# An antibody Fv against a DUF302 domain-containing protein

Target, a DUF302 domain-containing protein: MPESLPEGIVRYSSPYKFLDTILRLKSALMTEGFWLFATYDHSQAAKEVGLELPPTVVIVFGNPLAGTELMLQSSTLAIDLPSKLLIRQNLDKTVDVFFHRLSHLCQYHKLTDMIPKAEAFDERIIALIQNM

Starting Fv: VH: DVQLQESGPSLVKPSQTLSLTCSVTGDSSSKGLISWIRKFPGNRLEYMGYVAKNGDTYYNPSLKSRISITRDTSKNQYYLDLNSVTTEDTATYYCANTDLDYWGQGTLVTVSA VL: DIVLTQSPATLSVTPGNSVSLSCRASQSLIFFLHWYQQKSHESPRLLIKAASERNSGIPSRFSGSGSGTDFTLSINSVETEDFGMYFCQQSDQVPLTFGGGTKLEIK

This is the structural model for those sequences.
Amino acid sequence: MPESLPEGIVRYSSPYKFLDTILRLKSALMTEGFWLFATYDHSQAAKEVGLELPPTVVIVFGNPLAGTELMLQSSTLAIDLPSKLLIRQNLDKTVDVFFHRLSHLCQYHKLTDMIPKAEAFDERIIALIQNM
Amino acid sequence: DVQLQESGPSLVKPSQTLSLTCSVTGDSSSKGLISWIRKFPGNRLEYMGYVAKNGDTYYNPSLKSRISITRDTSKNQYYLDLNSVTTEDTATYYCANTDLDYWGQGTLVTVSA
Amino acid sequence: DIVLTQSPATLSVTPGNSVSLSCRASQSLIFFLHWYQQKSHESPRLLIKAASERNSGIPSRFSGSGSGTDFTLSINSVETEDFGMYFCQQSDQVPLTFGGGTKLEIK
């Protein structure tokens, strides 16, 4: 049974193994002109404190020009920027990709004038995930 | 497979603009983004930046005010301009695909009076 | 910027012997570390991607290991064609960076 998703988060199944999914997504993000700012390996961090977590990686990416335009109009949105993809391996070894839509973040931070631009961004990222 | 080839002048005078072309043929799956990398005397490699298919760019901050990377989609060619060069810009210049698994042959550019 | 420190700078070896080349990162790369070979008058050739995955067509005598900040390229039974420069490269974040290289030369 798939768990219900938090509002604003979308999930897509990857047809690839965990490592291949990450490499393909990083390559696709760069091809679309996005900067790769960081990658967090939560399962490695868990291992460093003696705990186990299934493979779980967050890719941090964005466009500083667009991000700055948003942050100039909101005093709080920077908490949730840059945008992120979550890649997670399930117990059955299948891989999911999660994305928190920027349009929802704009709504949450009361930046309603930017929602149409955020929706266009979301469509680009969703297409990128689906076509990896 | 993709094939890349750099072309341009081998000698540039200080204060001028270094201009190079990367011509790309072959595998259409790599035509979205091209990176430029240079190798200095002494074998130090420096990633210079990229241009994506939609025209978005990334430039290494070390080169920010001097570098421009552009593309011509109709010719599948990518261009590097490096302004105000000095002798420290003498290097072999390469273009490469997104994942840096296909590289051009490289072109040596010497900056000398 | 992420600094990649390669050691040794030069490694002299008799063909047939095995060697290990080190790459240390200034911060964790997880496994976003790649290895390249560059022979005289050639462009870089990708050997190992994502710390341990051999690129297509790379001989099995090449292998990569490590994660986080410490990475190793191993060449089992060096052949005469293997002499040249070896570079590590990180793809965790922009700017992409390279190590200073290890020169593998005949003893």

Nothing here was measured: structures and binding outcomes alike are computational predictions. Numbering is sequential along each chain, and residues without a VH or VL label are the target's.

## Step 1: VH L33A/Y58L and VL I30S/V94L

VH L33A/Y58L with VL I30S/V94L versus the starting design: the predicted binding advantage went to the variant. In CDR-L1, VL I30 had lain against T39 and D41 on a target strand. Serine gave up the T39 contact but hydrogen-bonded to D41, a natural pairing of hydroxyl and carboxylate.

VH A33 kept the leucine's contact with T31 but not with M30, and VH L58 took over the tyrosine's packing on W35. VL L94 lost the valine's W35 packing and backbone hydrogen bond to L36. Other contacts shifted too, so no single swap could take the credit. All four entered the baseline.

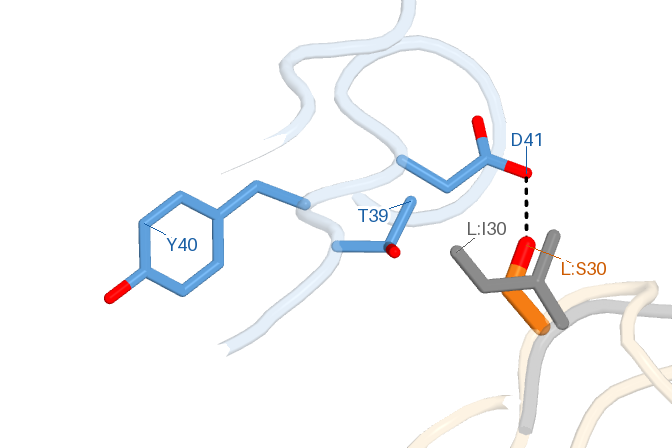
VL I30S beside target T39, Y40 and D41, with the old side chain gray, the new one orange and target residues blue. Here and below, any dashes link polar atoms that lie close in one sampled model; the text goes by what most predictions agree on, which may be fewer bonds.

## Step 2: VL D92S

What VL D92S did to predicted binding was strengthen it. In the baseline, this CDR-L3 aspartate only grazed K26 and T39. With serine, the residue made backbone hydrogen bonds to both, and nearby VL L94 packed on W35, although some L23 contacts and a hydrogen bond to T31 disappeared.

Removing an acid beside a lysine might seem costly, but the two had not formed a salt bridge. I would infer that the small, neutral residue let the loop settle into a better hydrogen-bonding position. The swap was kept.

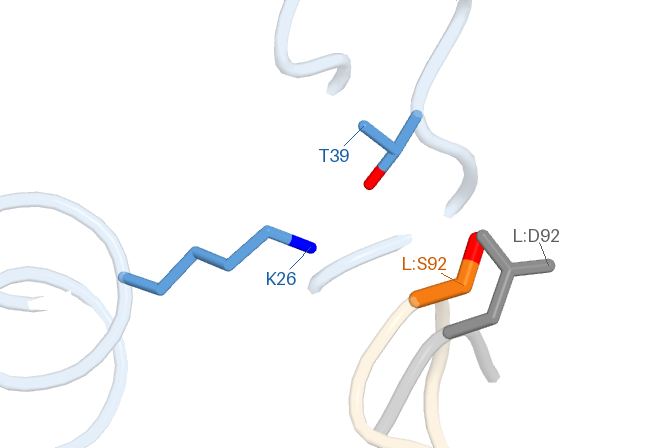
VL D92S with target K26 and T39.

## Step 3: VH L58V/T98K and VL F32W/S92R

With VH L58V/T98K and VL F32W/S92R, the story was much weaker predicted binding. No reliable pose emerged, so only the old contacts offered clues. VL F32 had nestled among L19, I22, L23, K26 and T39, where tryptophan may have been too large. Arginine at VL 92 would have brought bulk and positive charge near K26.

VH V58 shortened a side chain that had rested on W35, and VH K98 added charge beside S27, M30 and T31. Any of these could have contributed, and the baseline stood.

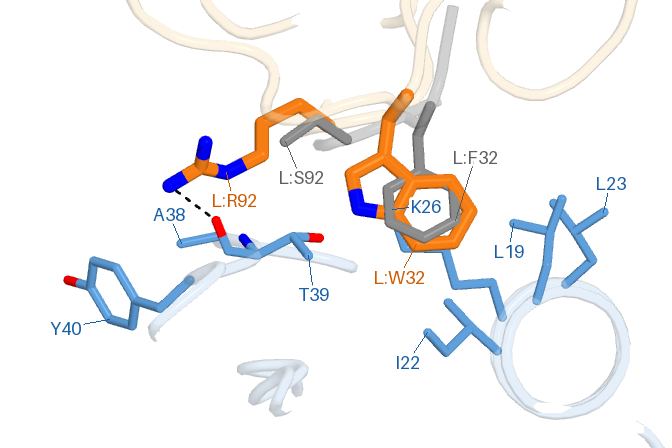
VL F32W and VL S92R with target L19, I22, L23, K26, A38, T39 and Y40.

## Step 4: VH Y50L/L58R

The VH Y50L/L58R variant probably bound less strongly than the baseline, according to the prediction. In CDR-H2, VH Y50 had packed on M30 and hydrogen-bonded to the backbone of M30 and F34. Leucine, with no hydroxyl, made neither bond and merely brushed M30.

VH R58 still lay against W35, but VL L94 lost its packing on both M30 and W35. That hydrophobic patch seemed less well covered, though I could not separate the two swaps. Neither was retained.

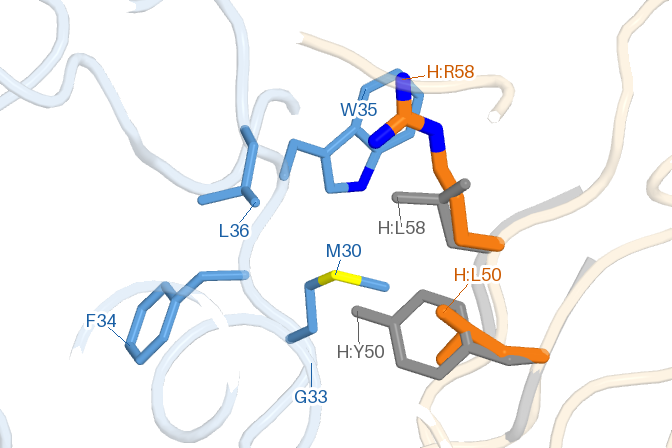
VH Y50L/L58R with target M30, G33, F34, W35 and L36.

## Step 5: VH D56E and VL S92P

Between VH D56E with VL S92P and the baseline, predicted binding favored the baseline. The longer VH E56 gained a hydrogen bond to N63, which the aspartate had scarcely reached. VL P92, however, lost the backbone hydrogen bonds to K26 and T39, and its neighbor VL S91 lost its own to K26. Packing on L19 and M30 also slipped.

Proline has no amide hydrogen and restricts the backbone, making it a plausible culprit in a loop that bound through its main chain. Both swaps were dropped.

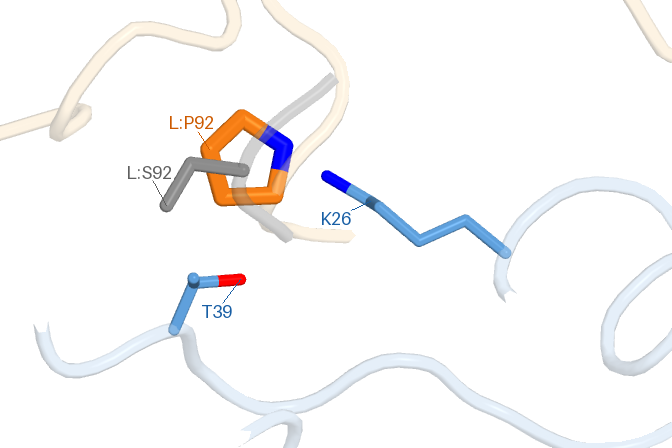
VL S92P with target K26 and T39.

## Step 6: VH Y50N

The modelled effect of VH Y50N was to weaken binding. Asparagine can form hydrogen bonds, but it apparently lacked the reach to replace the tyrosine's bonds to the M30 and F34 backbone, and it hardly met M30 at all. VH T98 picked up packing on M30 and a hydrogen bond to T31, evidently without making up the difference. Tyrosine stayed in the baseline.

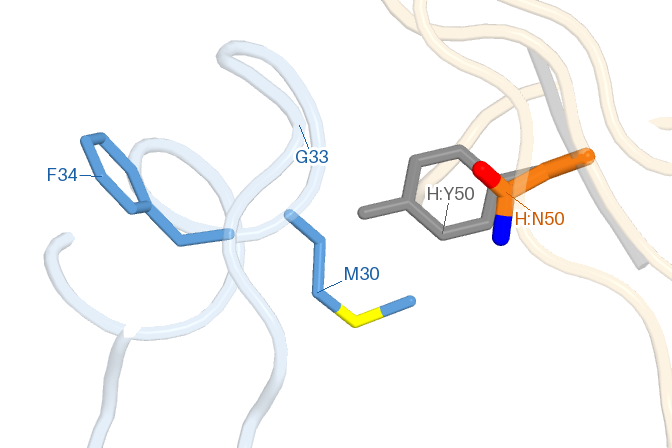
VH Y50N with target M30, G33 and F34.

## Step 7: VH T98V and VL N55D

Here was the picture for VH T98V with VL N55D: it was predicted to bind the target better. In CDR-H3, valine made the same glancing contacts with S27, M30 and T31 as the similarly shaped threonine. VL 55, in CDR-L2, had no lasting target contact before or after. A methyl in place of a hydroxyl might suit the neighborhood of M30, but the contacts did not explain the gain. Both swaps were carried forward.

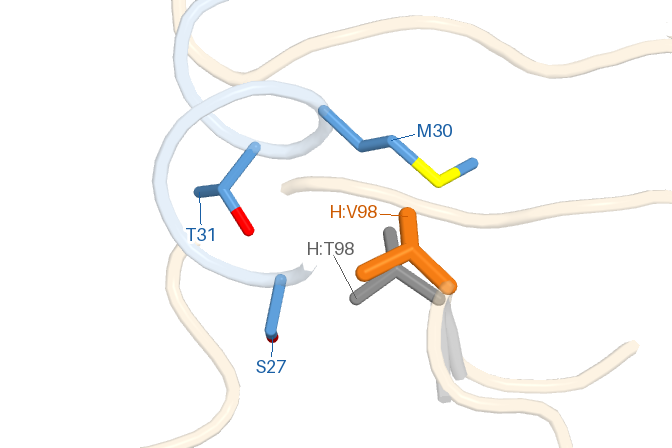
VH T98V with target S27, M30 and T31.

## Step 8: VL S30N/Q93L

The VL S30N/Q93L variant was expected to bind far less strongly. Yet VL N30 preserved the hydrogen bond and packing with D41, and VL L93 lay on F37 as the baseline's glutamine had. The visible loss was the backbone hydrogen bond between VL S92 and T39, while VH V98 gained packing on M30.

The swaps may have nudged CDR-L3 away from the target strand, but such modest changes hardly accounted for so large a drop. The baseline was unchanged.

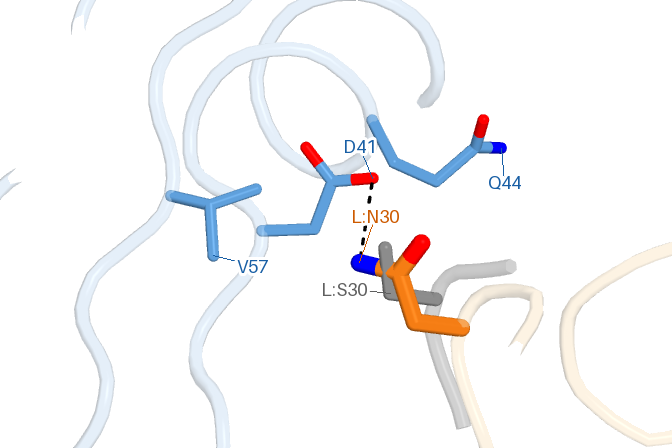
VL S30N with target D41, Q44 and V57.

## Step 9: VH S29I/I34W

VH S29I/I34W versus the baseline: a predicted binding advantage for the variant. Neither CDR-H1 position touched the target consistently, with the old side chains or the new. The additional packing appeared elsewhere, with VH L58 on G33, VH V98 on M30 and VL A50 on L23.

My reading was an indirect effect, with larger hydrophobic residues reshaping the loop or its support within VH. The pair joined the baseline.

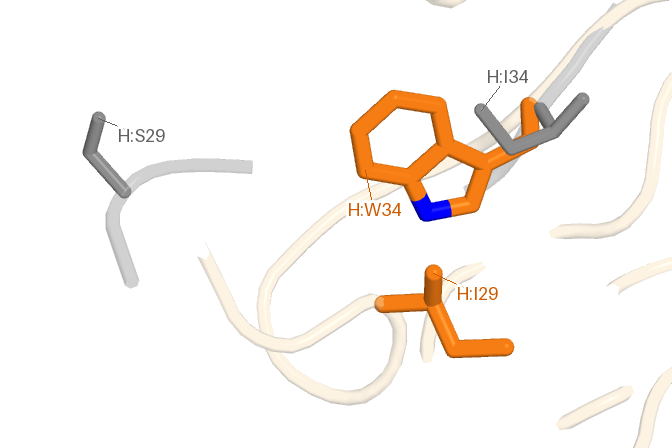
VH S29I/I34W, with the old binder laid onto the new pose and no target residue close enough to draw.

## Step 10: VH A33M and VL S91R/S92N/Q93R

What VH A33M with VL S91R/S92N/Q93R did to computed binding was weaken it sharply. The complex could not be placed with confidence. Previously, VH A33 had sat against T31, VL S91 and VL S92 had made backbone hydrogen bonds to K26 (the latter also to T39), and VL Q93 had packed on F37.

All four replacements were larger, and two added positive charge to a loop facing a lysine. Crowding and repulsion were reasonable suspects, but without a pose they remained guesses. None was kept.

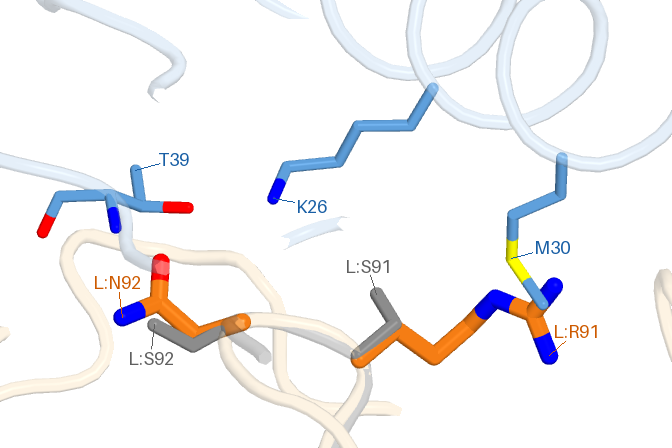
VL S91R/S92N with target K26, M30 and T39, the variant laid onto the earlier design's pose.

## Step 11: VH Y50A/T57I

For VH Y50A/T57I, the upshot was better predicted binding. Alanine gave up the tyrosine's packing on M30 and its hydrogen bond to that residue's backbone, while VH 57 stayed out of steady contact. Other residues closed in: VH L58 packed on M30, framework VH P61 on W35, and VL L94 on L36.

Leucine and asparagine at VH 50 had both appeared in weaker variants. Perhaps they sacrificed the tyrosine's contacts without freeing enough room for this repacking. But the baseline had changed since then, and VH T57I may have contributed, so alanine's role was not isolated. Both swaps were adopted.

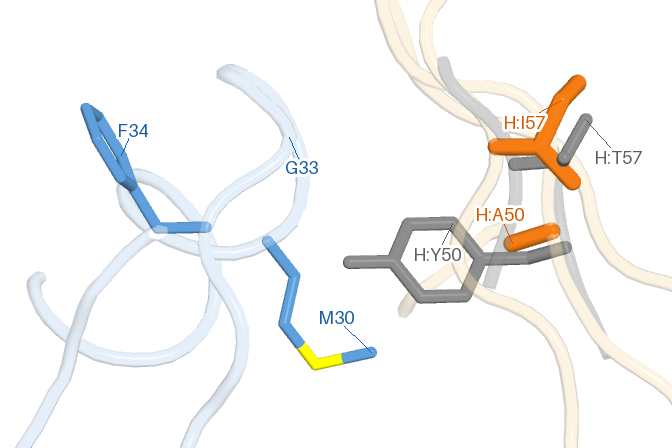
VH Y50A/T57I with target M30, G33 and F34.

## Step 12: VL S30N/P95M

By prediction, the VL S30N/P95M variant probably bound much less strongly. This time VL N30 touched D41 without hydrogen-bonding to it, and VL M95 lost the proline's light contact with W35. Across the interface, VH L58 came off M30 and G33, and VH P61 came off W35.

The proline may have held CDR-L3 in a shape that supported the adjacent VH contacts. Still, VL S30N had now featured in two large losses, so it could not be excused. The baseline stood.

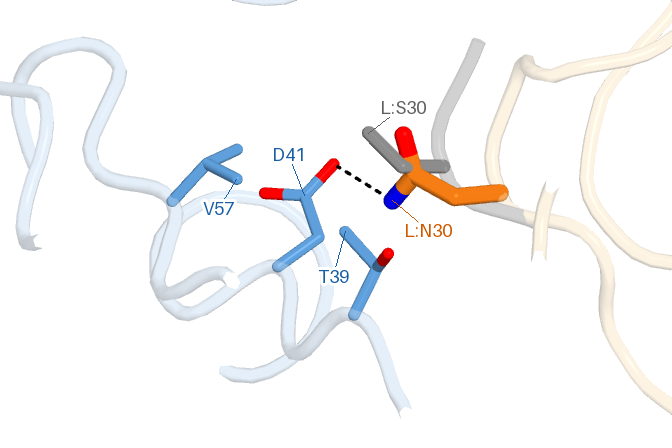
VL S30N with target T39, D41 and V57.

## Step 13: VH N54K and VL S30L/S91A/P95T

Setting VH N54K with VL S30L/S91A/P95T against the baseline, the predicted advantage lay heavily with the baseline. VH K54 put a positive charge near R124, which the asparagine had only skimmed. VL L30 packed on T39 and D41 but could not hydrogen-bond to the carboxylate.

In CDR-L3, VL A91 lost the backbone hydrogen bond to K26, VL T95 made no steady contact, and VL L94, between them, let go of M30 and L36. With several plausible liabilities, blame could not be apportioned, and all four swaps were discarded.

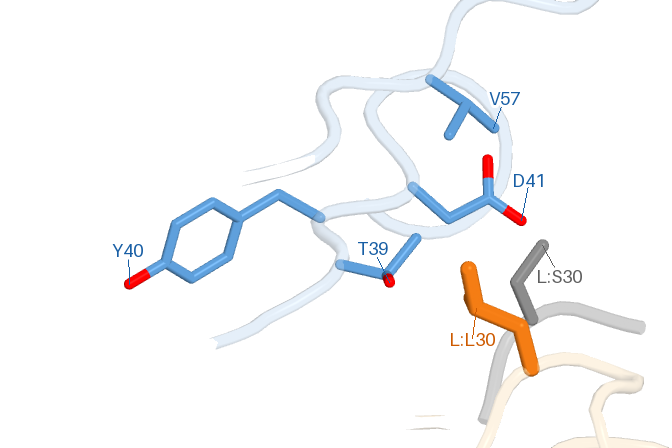
VL S30L with target T39, Y40, D41 and V57.

## Step 14: VL S91L

The effect of VL S91L on predicted binding was to leave it about the same. Leucine preserved the backbone hydrogen bond to K26 and added packing on K26 and M30. The serine hydroxyl therefore seemed dispensable, and there was room for a larger neutral side chain, but the extra contact brought no clear gain. Serine stayed.

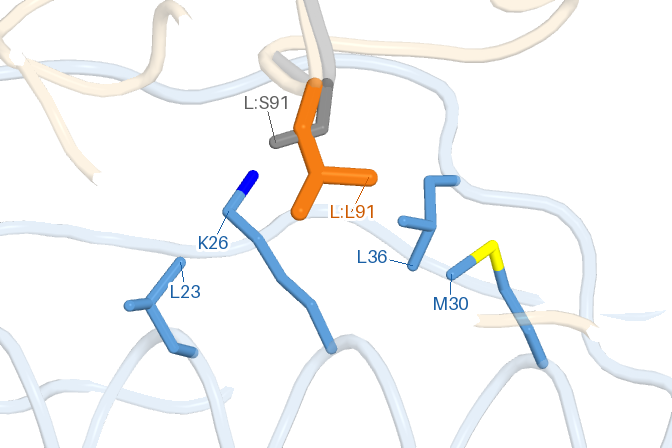
VL S91L with target L23, K26, M30 and L36.

## The final design

The best design was the baseline reached in step 11, carrying VH S29I/L33A/I34W/Y50A/T57I/Y58L/T98V and VL I30S/N55D/D92S/V94L. It was predicted to bind far better than the starting Fv, with a confidently modelled interface.

Final Fv: VH: DVQLQESGPSLVKPSQTLSLTCSVTGDSISKGAWSWIRKFPGNRLEYMGAVAKNGDILYNPSLKSRISITRDTSKNQYYLDLNSVTTEDTATYYCANVDLDYWGQGTLVTVSA VL: DIVLTQSPATLSVTPGNSVSLSCRASQSLSFFLHWYQQKSHESPRLLIKAASERDSGIPSRFSGSGSGTDFTLSINSVETEDFGMYFCQQSSQLPLTFGGGTKLEIK

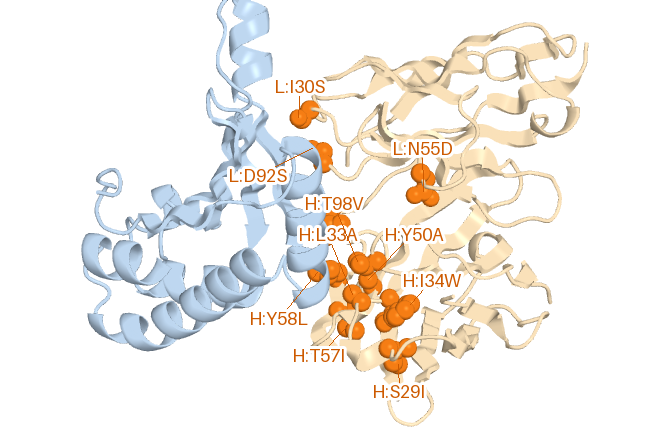
The final complex, with the target pale blue, the binder pale orange and side chains that differ from the start as orange spheres.

## What this target wants from a binder

The predictions favored hydrophobic cover on two patches. VL F31 and VL F32 met the helix around L19, with VL F32 extending to I22, L23 and K26. VH L58, VH P61, VH V98 and VL L94 shared the surface formed by M30, W35 and L36. Small residues at VH 33 and VH 50 accompanied gains, though neither alanine was tested alone.

The favored polar contacts were serine at VL 30 against D41, VH D99 against S27, and backbone hydrogen bonds from CDR-L3 to K26, T39 and L36. Serine at VL 92 had the clearest support, from a single swap, while VL 91 accepted serine or leucine.

The predictions argued against proline at VL 92, larger residues at VL 30, replacing VL P95, and positive charge near K26 or R124, although each warning came from combined swaps. Positions without direct contact were also worth varying, as VH S29I/I34W showed.